# An antibody Fv against a Phytophthora parasitica protein

The target is the ARS-binding protein 1 N-terminal domain-containing protein from Phytophthora parasitica.

Target sequence, whose residues carry no prefix: MPASRLAKTMSEKKEVVTWIEQHGEAPARAATFFQNERGWKISAAQVCYWWKQRDAIKKTPVSNLRLKGAGASRA

Starting Fv, numbered sequentially along its heavy (H:) and light (L:) chains: VH: QVQLVQSGAEVKKPGSSVKVSCKASGGSFSDYPIHWVRQAPGQGLEYLGYIAPGDGRTNYNEKFKGRVTITADKSTSTAYMELSSLRSEDTAVYYCARRRYEDDSYGEDYWGQGTMVTVSS VL: DVVMTQSPLSLPVTLGQPASISCRSSQSLLYLIGITYFYWFQQRPGQSPRRLIYKVSNRASGVPDRFSGSGSGTDFTLKISRVEAEDVGVYYCMQDVQLPYTFGQGTKLEIK

Structure prediction before any mutation:
């Protein structure tokens, strides 16, 4: 089965976590929302995991020059 | 059919508190956040905050920080909004509402009938 | 807070004629996922608000097709192609792109 789940950038994970906080929704419903609205191949389990990691995800900076190899990305 | 039924009108003195209830029926209580909105006489709508009954998360409009508390009781499918240190400008109709976010199946928002809270000396 | 500014605030309309209501936000309502978190609500006299339009241009269930929404970024419009007596009430725009959710001041539509 070639249909693999695509990795999401830290920016996309931040957006999901923020959406959950913004709307008071359950994390599993966010998975459905983003599947339907953006066509993302993500699972409820992945989103629940991001939600558990939300403090770390929100604190991880997003570099404006990430393609230049400056420093390691944060998880 | 989903219904939100609110408690009755209240008359309160300045400095006191009011607690408005919002009982949900005809659907799952824990699946959807409950939002609170108010409307002063002759004025527009103002957002107070929400509760996510499944895990108890809340978020409050900073304008009301320290004065608003939103709670839920899953066993009775009831959300509550308490506003303390009441002032005359808190006179308003208070609404609870449930919203839905679904793919191709966007249902109507459900609103309670409103609860008039009058603050007067 | 995102400020939502409606115009006009009062809209007298002849039955059967079109109506148009504008709403401007103090900042863009378009987010990274390409969804614009913008809504129209209708409040008929003596009733609770009801959602009319969601995500700029989608009619809620049971809303007649004479209602249409459009716009992007900071400028949005609600149109009623042919006003009927049941359309009397106050119309509010709303954003939920960030907390607190904020509403426009309202546009009172009445039959002249």
């Amino acid at each position: 089965m070639p249909a693999s789940r695509l990795a999401k950038t830290m920016s996309e994970k931040k957006e999901v976590v923020t959406w959950i906080e913004q709307h008071g929704e359950a994390p599993a419903r966010a998975a459905t929302f983003f599947q339907n609205e953006r066509g993302w191949k993500i699972s409820a389990a992945q989103v629940c995991y991001w939600w558990k990691q939300r403090d770390a995800i929100k604190k991880t900076p997003v570099s404006n020059l990430r393609l230049k190899g400056a420093g390691a990305s944060r998880a | 059919q989903v219904q939100l039924v609110q408690s009755g009108a209240e008359v309160k003195k300045p400095g006191s508190s009011v607690k408005v209830s919002c009982k949900a029926s005809g659907g799952s209580f824990s699946d959807y956040p409950i939002h609170w909105v108010r409307q002063a006489p002759g004025q527009g709508l103002e957002y107070l905050g929400y509760i996510a009954p499944g895990d108890g998360r809340t978020n409050y409009n900073e304008k009301f920080k320290g004065r608003v508390t939103i709670t839920a009781d899953k066993s009775t499918s009831t959300a509550y909004m308490e506003l303390s240190s009441l002032r005359s400008e808190d006179t308003a109709v208070y609404y609870c509402a449930r919203r839905r976010y679904e793919d191709d199946s966007y249902g109507e928002d459900y609103w309670g009938q409103g609860t008039m809270v009058t603050v007067s000396s | 807070d995102v400020v939502m500014t409606q115009s006009p605030l009062s809209l007298p309309v002849t039955l059967g004629q079109p109506a148009s209501i504008s709403c401007r936000s103090s900042q863009s309502l378009l987010y990274l996922i390409g969804i614009t978190y913008f809504y129209w609500f209708q409040q008929r006299p003596g009733q609770s608000p009801r959602r009319l339009i969601y995500k700029v241009s989608n009619r809620a269930s049971g809303v007649p097709d004479r209602f249409s929404g459009s716009g992007s970024g900071t400028d949005f419009t609600l149109k009623i192609s042919r006003v009927e007596a049941e359309d009397v009430g106050v119309y509010y725009c709303m954003q939920d792109v960030q907390l607190p959710y904020t509403f426009g001041q309202g546009t009172k539509l009445e039959i002249k």

All structures, and the direction of every change in binding, are computed predictions that no measurement has confirmed.

## The heavy chain at E25 and N36

H:R57, in CDR-H2, hydrogen bonds to the backbone of the target's E25 and rests against W51, while H:D103, in CDR-H3, hydrogen bonds to N36. What happens when H:R57K and H:D103G are made together?

The candidate is a poorer predicted binder, so the starting design stays. No reliable bound structure emerges. Lysine may be unable to replace arginine's broad guanidinium group, or glycine may loosen CDR-H3, but the pair does not separate these possibilities.

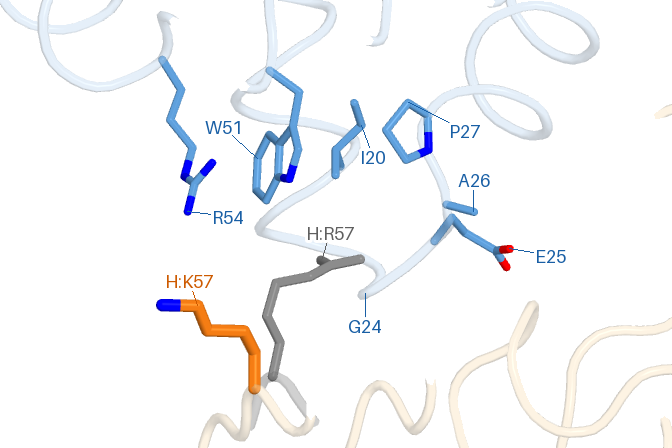
H:R57K near E25 and W51, with the old side chain in gray, the new one in orange and target residues in blue. The close-ups each come from a single predicted structure, whose polar contacts are dashed; some don't hold up in repeat predictions, and the text doesn't count them.

## CDR-L1 and CDR-H3 along the target's helices

L:Y31, in CDR-L1, makes no lasting contact with the target. Does shrinking it with L:Y31S matter?

It does: this is a better predicted binder, and it becomes the best design so far. Serine hydrogen bonds to E15, as does the neighboring L:L32 backbone, while L:I35 gains contact with F34 and H:Y50 with E21. The small side chain probably lets the loop settle against the helix while offering the carboxylate a hydroxyl.

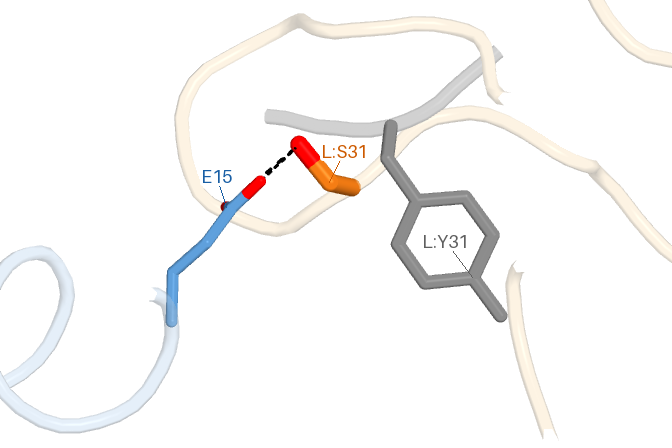
L:Y31S beside the target's E15.

In this design H:Y106, in CDR-H3, lies against F33 and hydrogen bonds to E37. What comes of H:Y106I, which removes both ring and hydroxyl?

Predicted binding is about the same, and tyrosine stays. Isoleucine has no steady hold on the target, but L:I35 picks up F33 as it leaves R38, which may compensate.

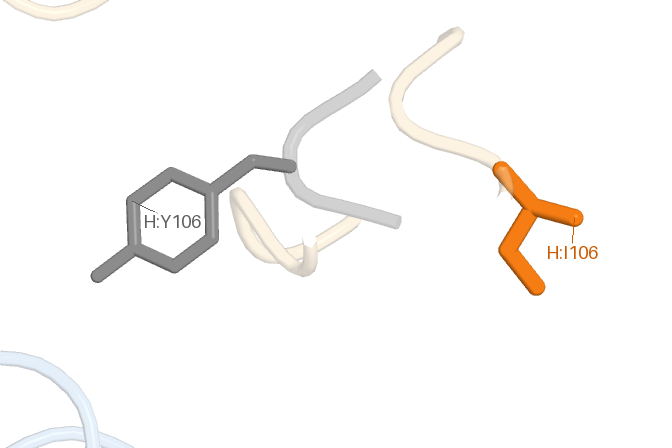
H:Y106I, with the old binder laid onto the new pose and no target residue close enough to draw.

H:Y101, in the same loop, leans on E25. How does H:Y101F fare, lacking only the hydroxyl?

It makes a comparable predicted binder and is not kept. The ring now meets W19 and F33, while L:I35 gains F33 and L:I33 loses E12. An aromatic side chain here seems able to trade one set of neighbors for another.

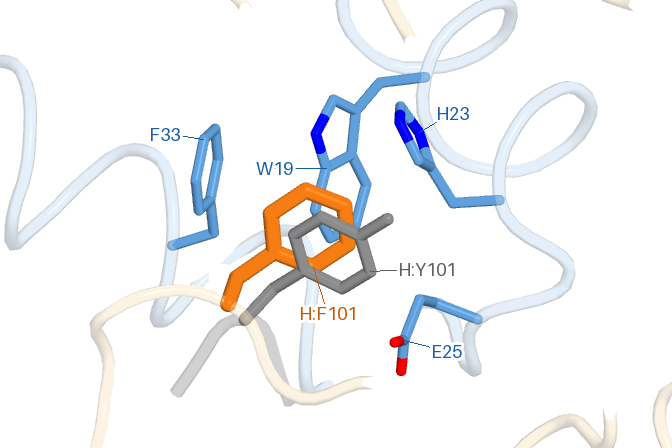
H:Y101F among the target's W19, H23, E25 and F33.

## Around the target's H23 to R29 stretch

The backbone of H:D31, in CDR-H1, hydrogen bonds to R29, and L:D96, in CDR-L3, touches and hydrogen bonds to H23. What if both acids go, through H:D31G and L:D96F?

The result is a poorer predicted binder, and neither mutation is retained. Glycine loses its hold on R29, phenylalanine touches H23 without a hydrogen bond, and CDR-L1 gives up contacts with E12 and E15. Lost polar interactions are a plausible cause, though either mutation could be responsible.

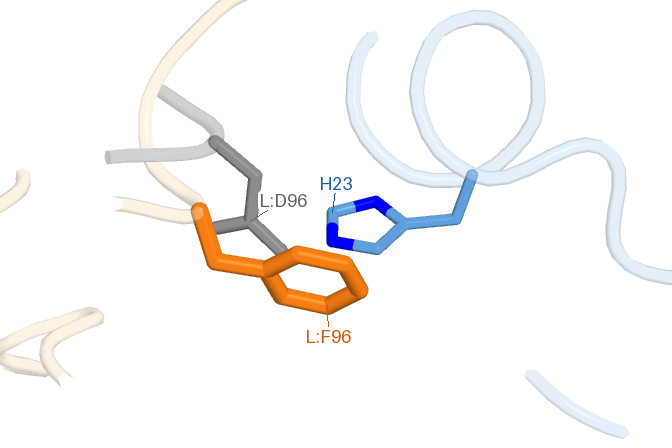
L:D96F next to the target's H23.

H:R99, near the base of CDR-H3, only grazes E25. What does H:R99P do?

It yields a better predicted binder and is carried forward. Proline also just brushes E25, so the contacts do not explain the gain. Its ring restricts the backbone and might steady the loop in a useful shape.

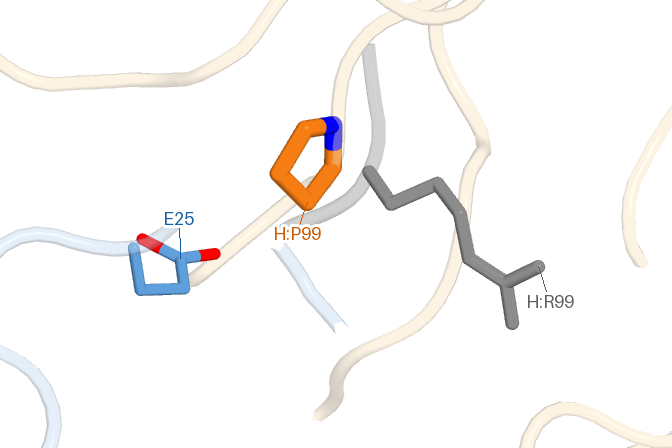
H:R99P near the target's E25.

H:A52, in CDR-H2, sits against G24, a glycine in a target loop. How does the larger, polar side chain of H:A52N fare there?

This candidate is about as good a predicted binder as the best design so far, which stays unchanged. Asparagine hydrogen bonds to the G24 backbone, but that may only repay the cost of taking its amide out of water.

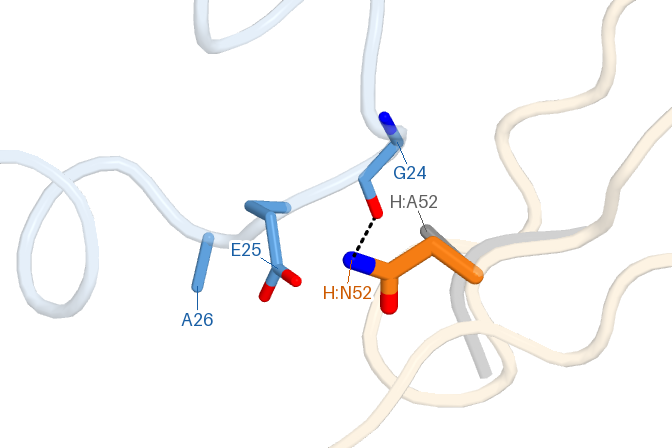
H:A52N alongside the target's G24, E25 and A26.

## Side chains facing W19, E25 and W51

L:Y37, in CDR-L1, hydrogen bonds to E15 and nestles among W19, H23 and F33. What follows when L:Y37H exchanges one polar ring for another?

A far poorer predicted binder follows, and tyrosine stays. Histidine keeps only W19, and L:S31 and L:L32 lose their bonds to E15, even as L:I33 gains W19 and F33. The shorter ring probably cannot both fill the aromatic patch and reach E15, which would unsettle the loop around it.

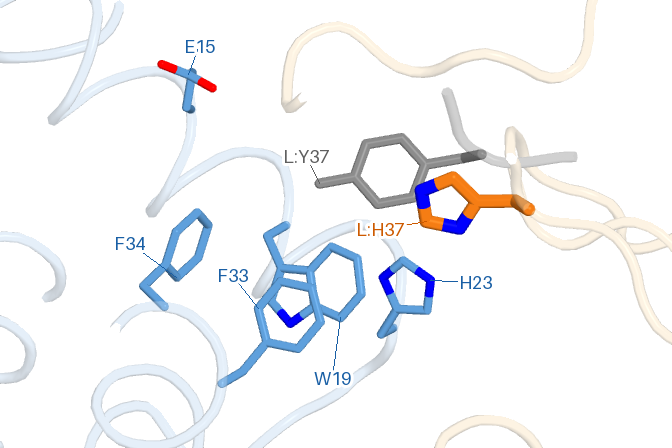
L:Y37H with the target's E15, W19, H23, F33 and F34.

In the best design so far, H:Y101 hydrogen bonds to E25 and lies along both E25 and R29. With an acid and a base nearby, which way does H:Y101D go?

It gives a much poorer predicted binder and is dropped. Aspartate scarcely reaches R29, although H:Y32 now touches that residue. Since phenylalanine is tolerated here, the likely trouble is the missing ring, or a negative charge placed near E25.

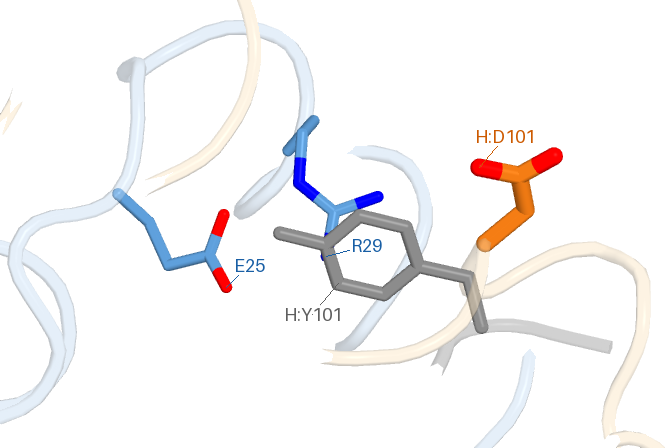
H:Y101D near the target's E25 and R29.

H:R57 still bonds to the E25 backbone and rests on W51. What does H:R57Y, offering the tryptophan an aromatic partner, bring about?

The candidate is a far poorer predicted binder, so arginine remains. Its placement on the target is too uncertain to read contacts from. As with the earlier candidate containing lysine, this suggests that arginine's reach and its flat, hydrogen-donating tip are hard to replace.

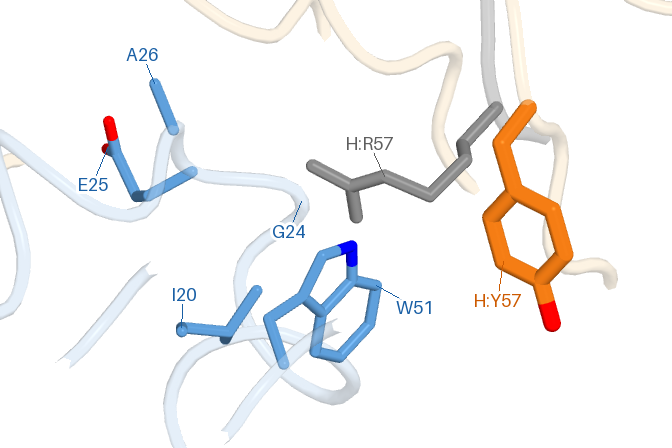
H:R57Y with the target's I20, G24, E25, A26 and W51.

## The surfaces at Q22 and E37

L:Y101, in CDR-L3, hydrogen bonds to the backbone of Q22. What is the effect of L:Y101R, a different donor on a more flexible stalk?

There is little change in predicted binding, and the mutation is left behind. Arginine only skims Q22 and H23, and L:V97 loses its backbone bond to Q22. However, L:D96 gains a bond to Q22 and CDR-L1 adds contacts with S11 and R38, so the changes may cancel.

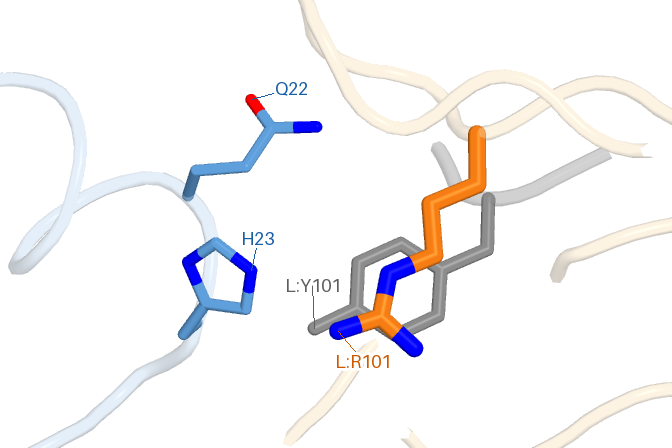
L:Y101R beside the target's Q22 and H23.

L:I35, in CDR-L1, fits against F34, E37 and R38, while H:Y101 engages E25 and R29. What happens when both become phenylalanine, in H:Y101F and L:I35F?

Together they make a far poorer predicted binder, and neither is kept. L:F35 adds F33, and H:F101 shifts to W19, H23 and F33, but the backbone bonds from L:L32 to E15 and L:G34 to R38 disappear. H:Y101F alone is neutral in an earlier design, so suspicion falls on the bulk of L:F35 displacing CDR-L1, though that mutation is not tested alone.

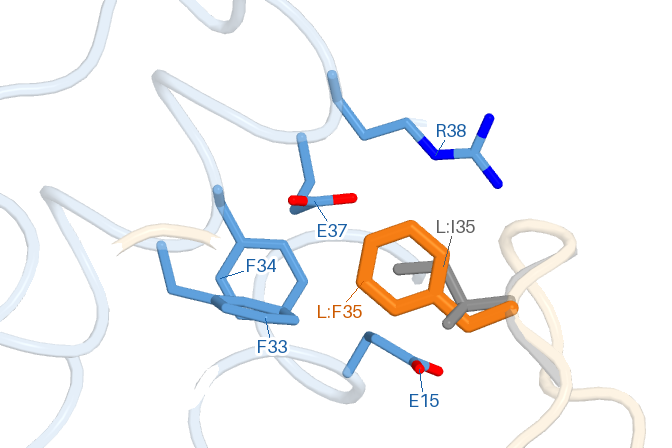
L:I35F among the target's E15, F33, F34, E37 and R38.

## The helix end from E21 to G24

H:Y50, in CDR-H2, hydrogen bonds to the E21 backbone and covers E21, H23 and G24. How does proline do here, in H:Y50P?

This is a much poorer predicted binder, and it is set aside. Proline still touches H23 and G24, and H:N59 takes over the bond to E21, yet backbone bonds from the light chain to E15 and Q22 are lost. Removing the large ring, or straining the local backbone, may shift how the whole Fv sits.

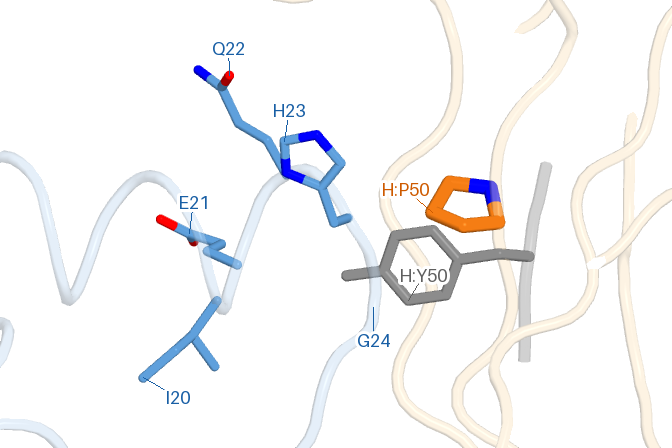
H:Y50P by the target's I20 through G24.

H:A52 still touches G24, and L:D96 still hydrogen bonds to H23. What comes of pairing H:A52N with L:D96S?

The pair makes a better predicted binder, and both mutations enter the best design so far. Asparagine again bonds to the G24 backbone and serine preserves the bond to H23, though some contacts elsewhere lapse. Because H:A52N alone changes little, the gain probably comes from L:D96S or from the combination. Serine may satisfy H23 without burying a charge, whereas the phenylalanine tried earlier offers no hydrogen bond.

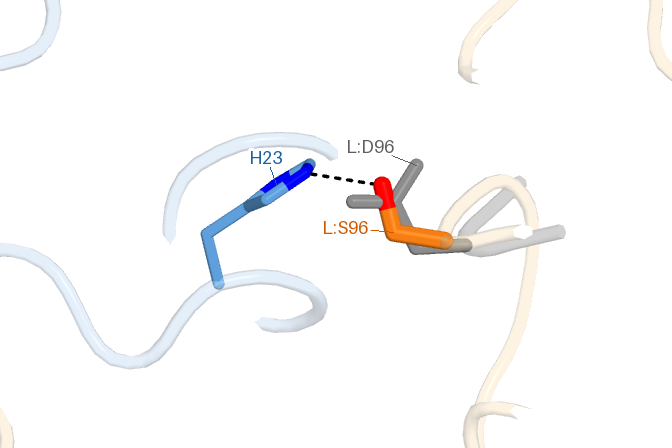
L:D96S next to the target's H23.

## Loop tips near N36 to W40

L:I33, at the tip of CDR-L1, contacts E15, F34, R38 and W40, and its backbone bonds to E15 and R38. In these mixed surroundings, how does L:I33N fare?

It is a poorer predicted binder, so isoleucine stays. Asparagine loses the packing with R38 and W40 and the backbone bond to E15, and its neighbors L:L32 and L:I35 shed contacts too. A nonpolar side chain probably suits the aromatic rings and the hydrocarbon stem of R38 better.

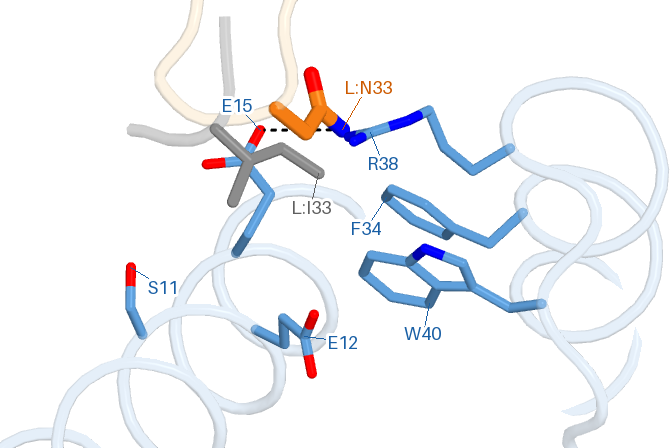
L:I33N with the target's E15, F34, R38 and W40.

H:D104, in CDR-H3, rests against N36. Does removing its charge with H:D104S make a difference?

The candidate is a similar predicted binder, and aspartate is retained. Serine makes no persistent contact, which suggests that this touch on N36 contributes little.

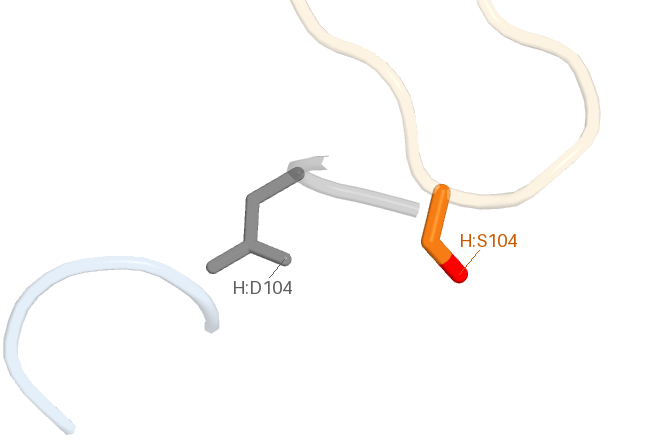
H:D104S, with the old binder overlaid on the new pose and no target residue near enough to show.

## What the target wants from a binder

The best design overall carries L:Y31S, H:R99P, H:A52N and L:D96S. It is a far better predicted binder than the start, and its interface is modelled with confidence.

Its sequence is: VH: QVQLVQSGAEVKKPGSSVKVSCKASGGSFSDYPIHWVRQAPGQGLEYLGYINPGDGRTNYNEKFKGRVTITADKSTSTAYMELSSLRSEDTAVYYCARPRYEDDSYGEDYWGQGTMVTVSS VL: DVVMTQSPLSLPVTLGQPASISCRSSQSLLSLIGITYFYWFQQRPGQSPRRLIYKVSNRASGVPDRFSGSGSGTDFTLKISRVEAEDVGVYYCMQSVQLPYTFGQGTKLEIK

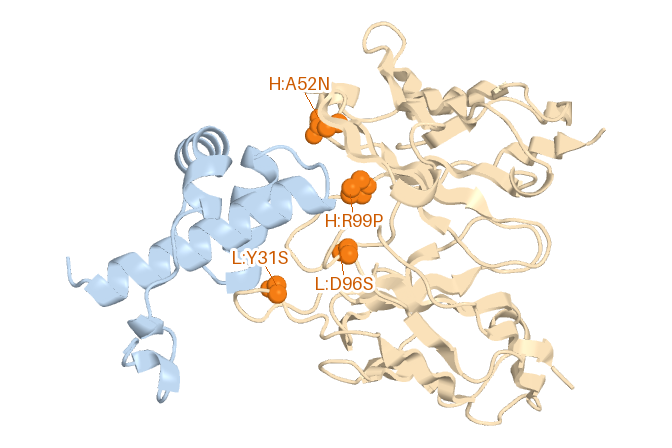
The whole final complex, with the target in pale blue, the binder in pale orange and side chains that differ from the start as orange spheres.

Along the target's helices, the predictions favor a closely seated CDR-L1. That means a small hydroxyl at L:31 for E15, tyrosine at L:37 spanning E15, W19, H23 and F33, and isoleucines at L:33 and L:35 against F34 and R38. Nearby, L:K55 forms a salt bridge with E37, though no candidate tests it.

Around E21 to E25, they favor tyrosine at H:50 and arginine at H:57, both bonding to the target's backbone, and an aromatic ring at H:101. They also favor proline at H:99, and a small, neutral hydrogen-bonding residue at L:96 together with asparagine at H:52. H:104, H:106 and L:101 tolerate the substitutions tried.

The predictions argue against an acid at H:101, proline at H:50, tyrosine at H:57, a shorter ring at L:37, a polar residue at L:33 and, less certainly, bulky rings at L:35 and L:96. An added contact is no guarantee of better predicted binding, especially when it comes at the expense of the hydrogen bonds between CDR-L1 and E15.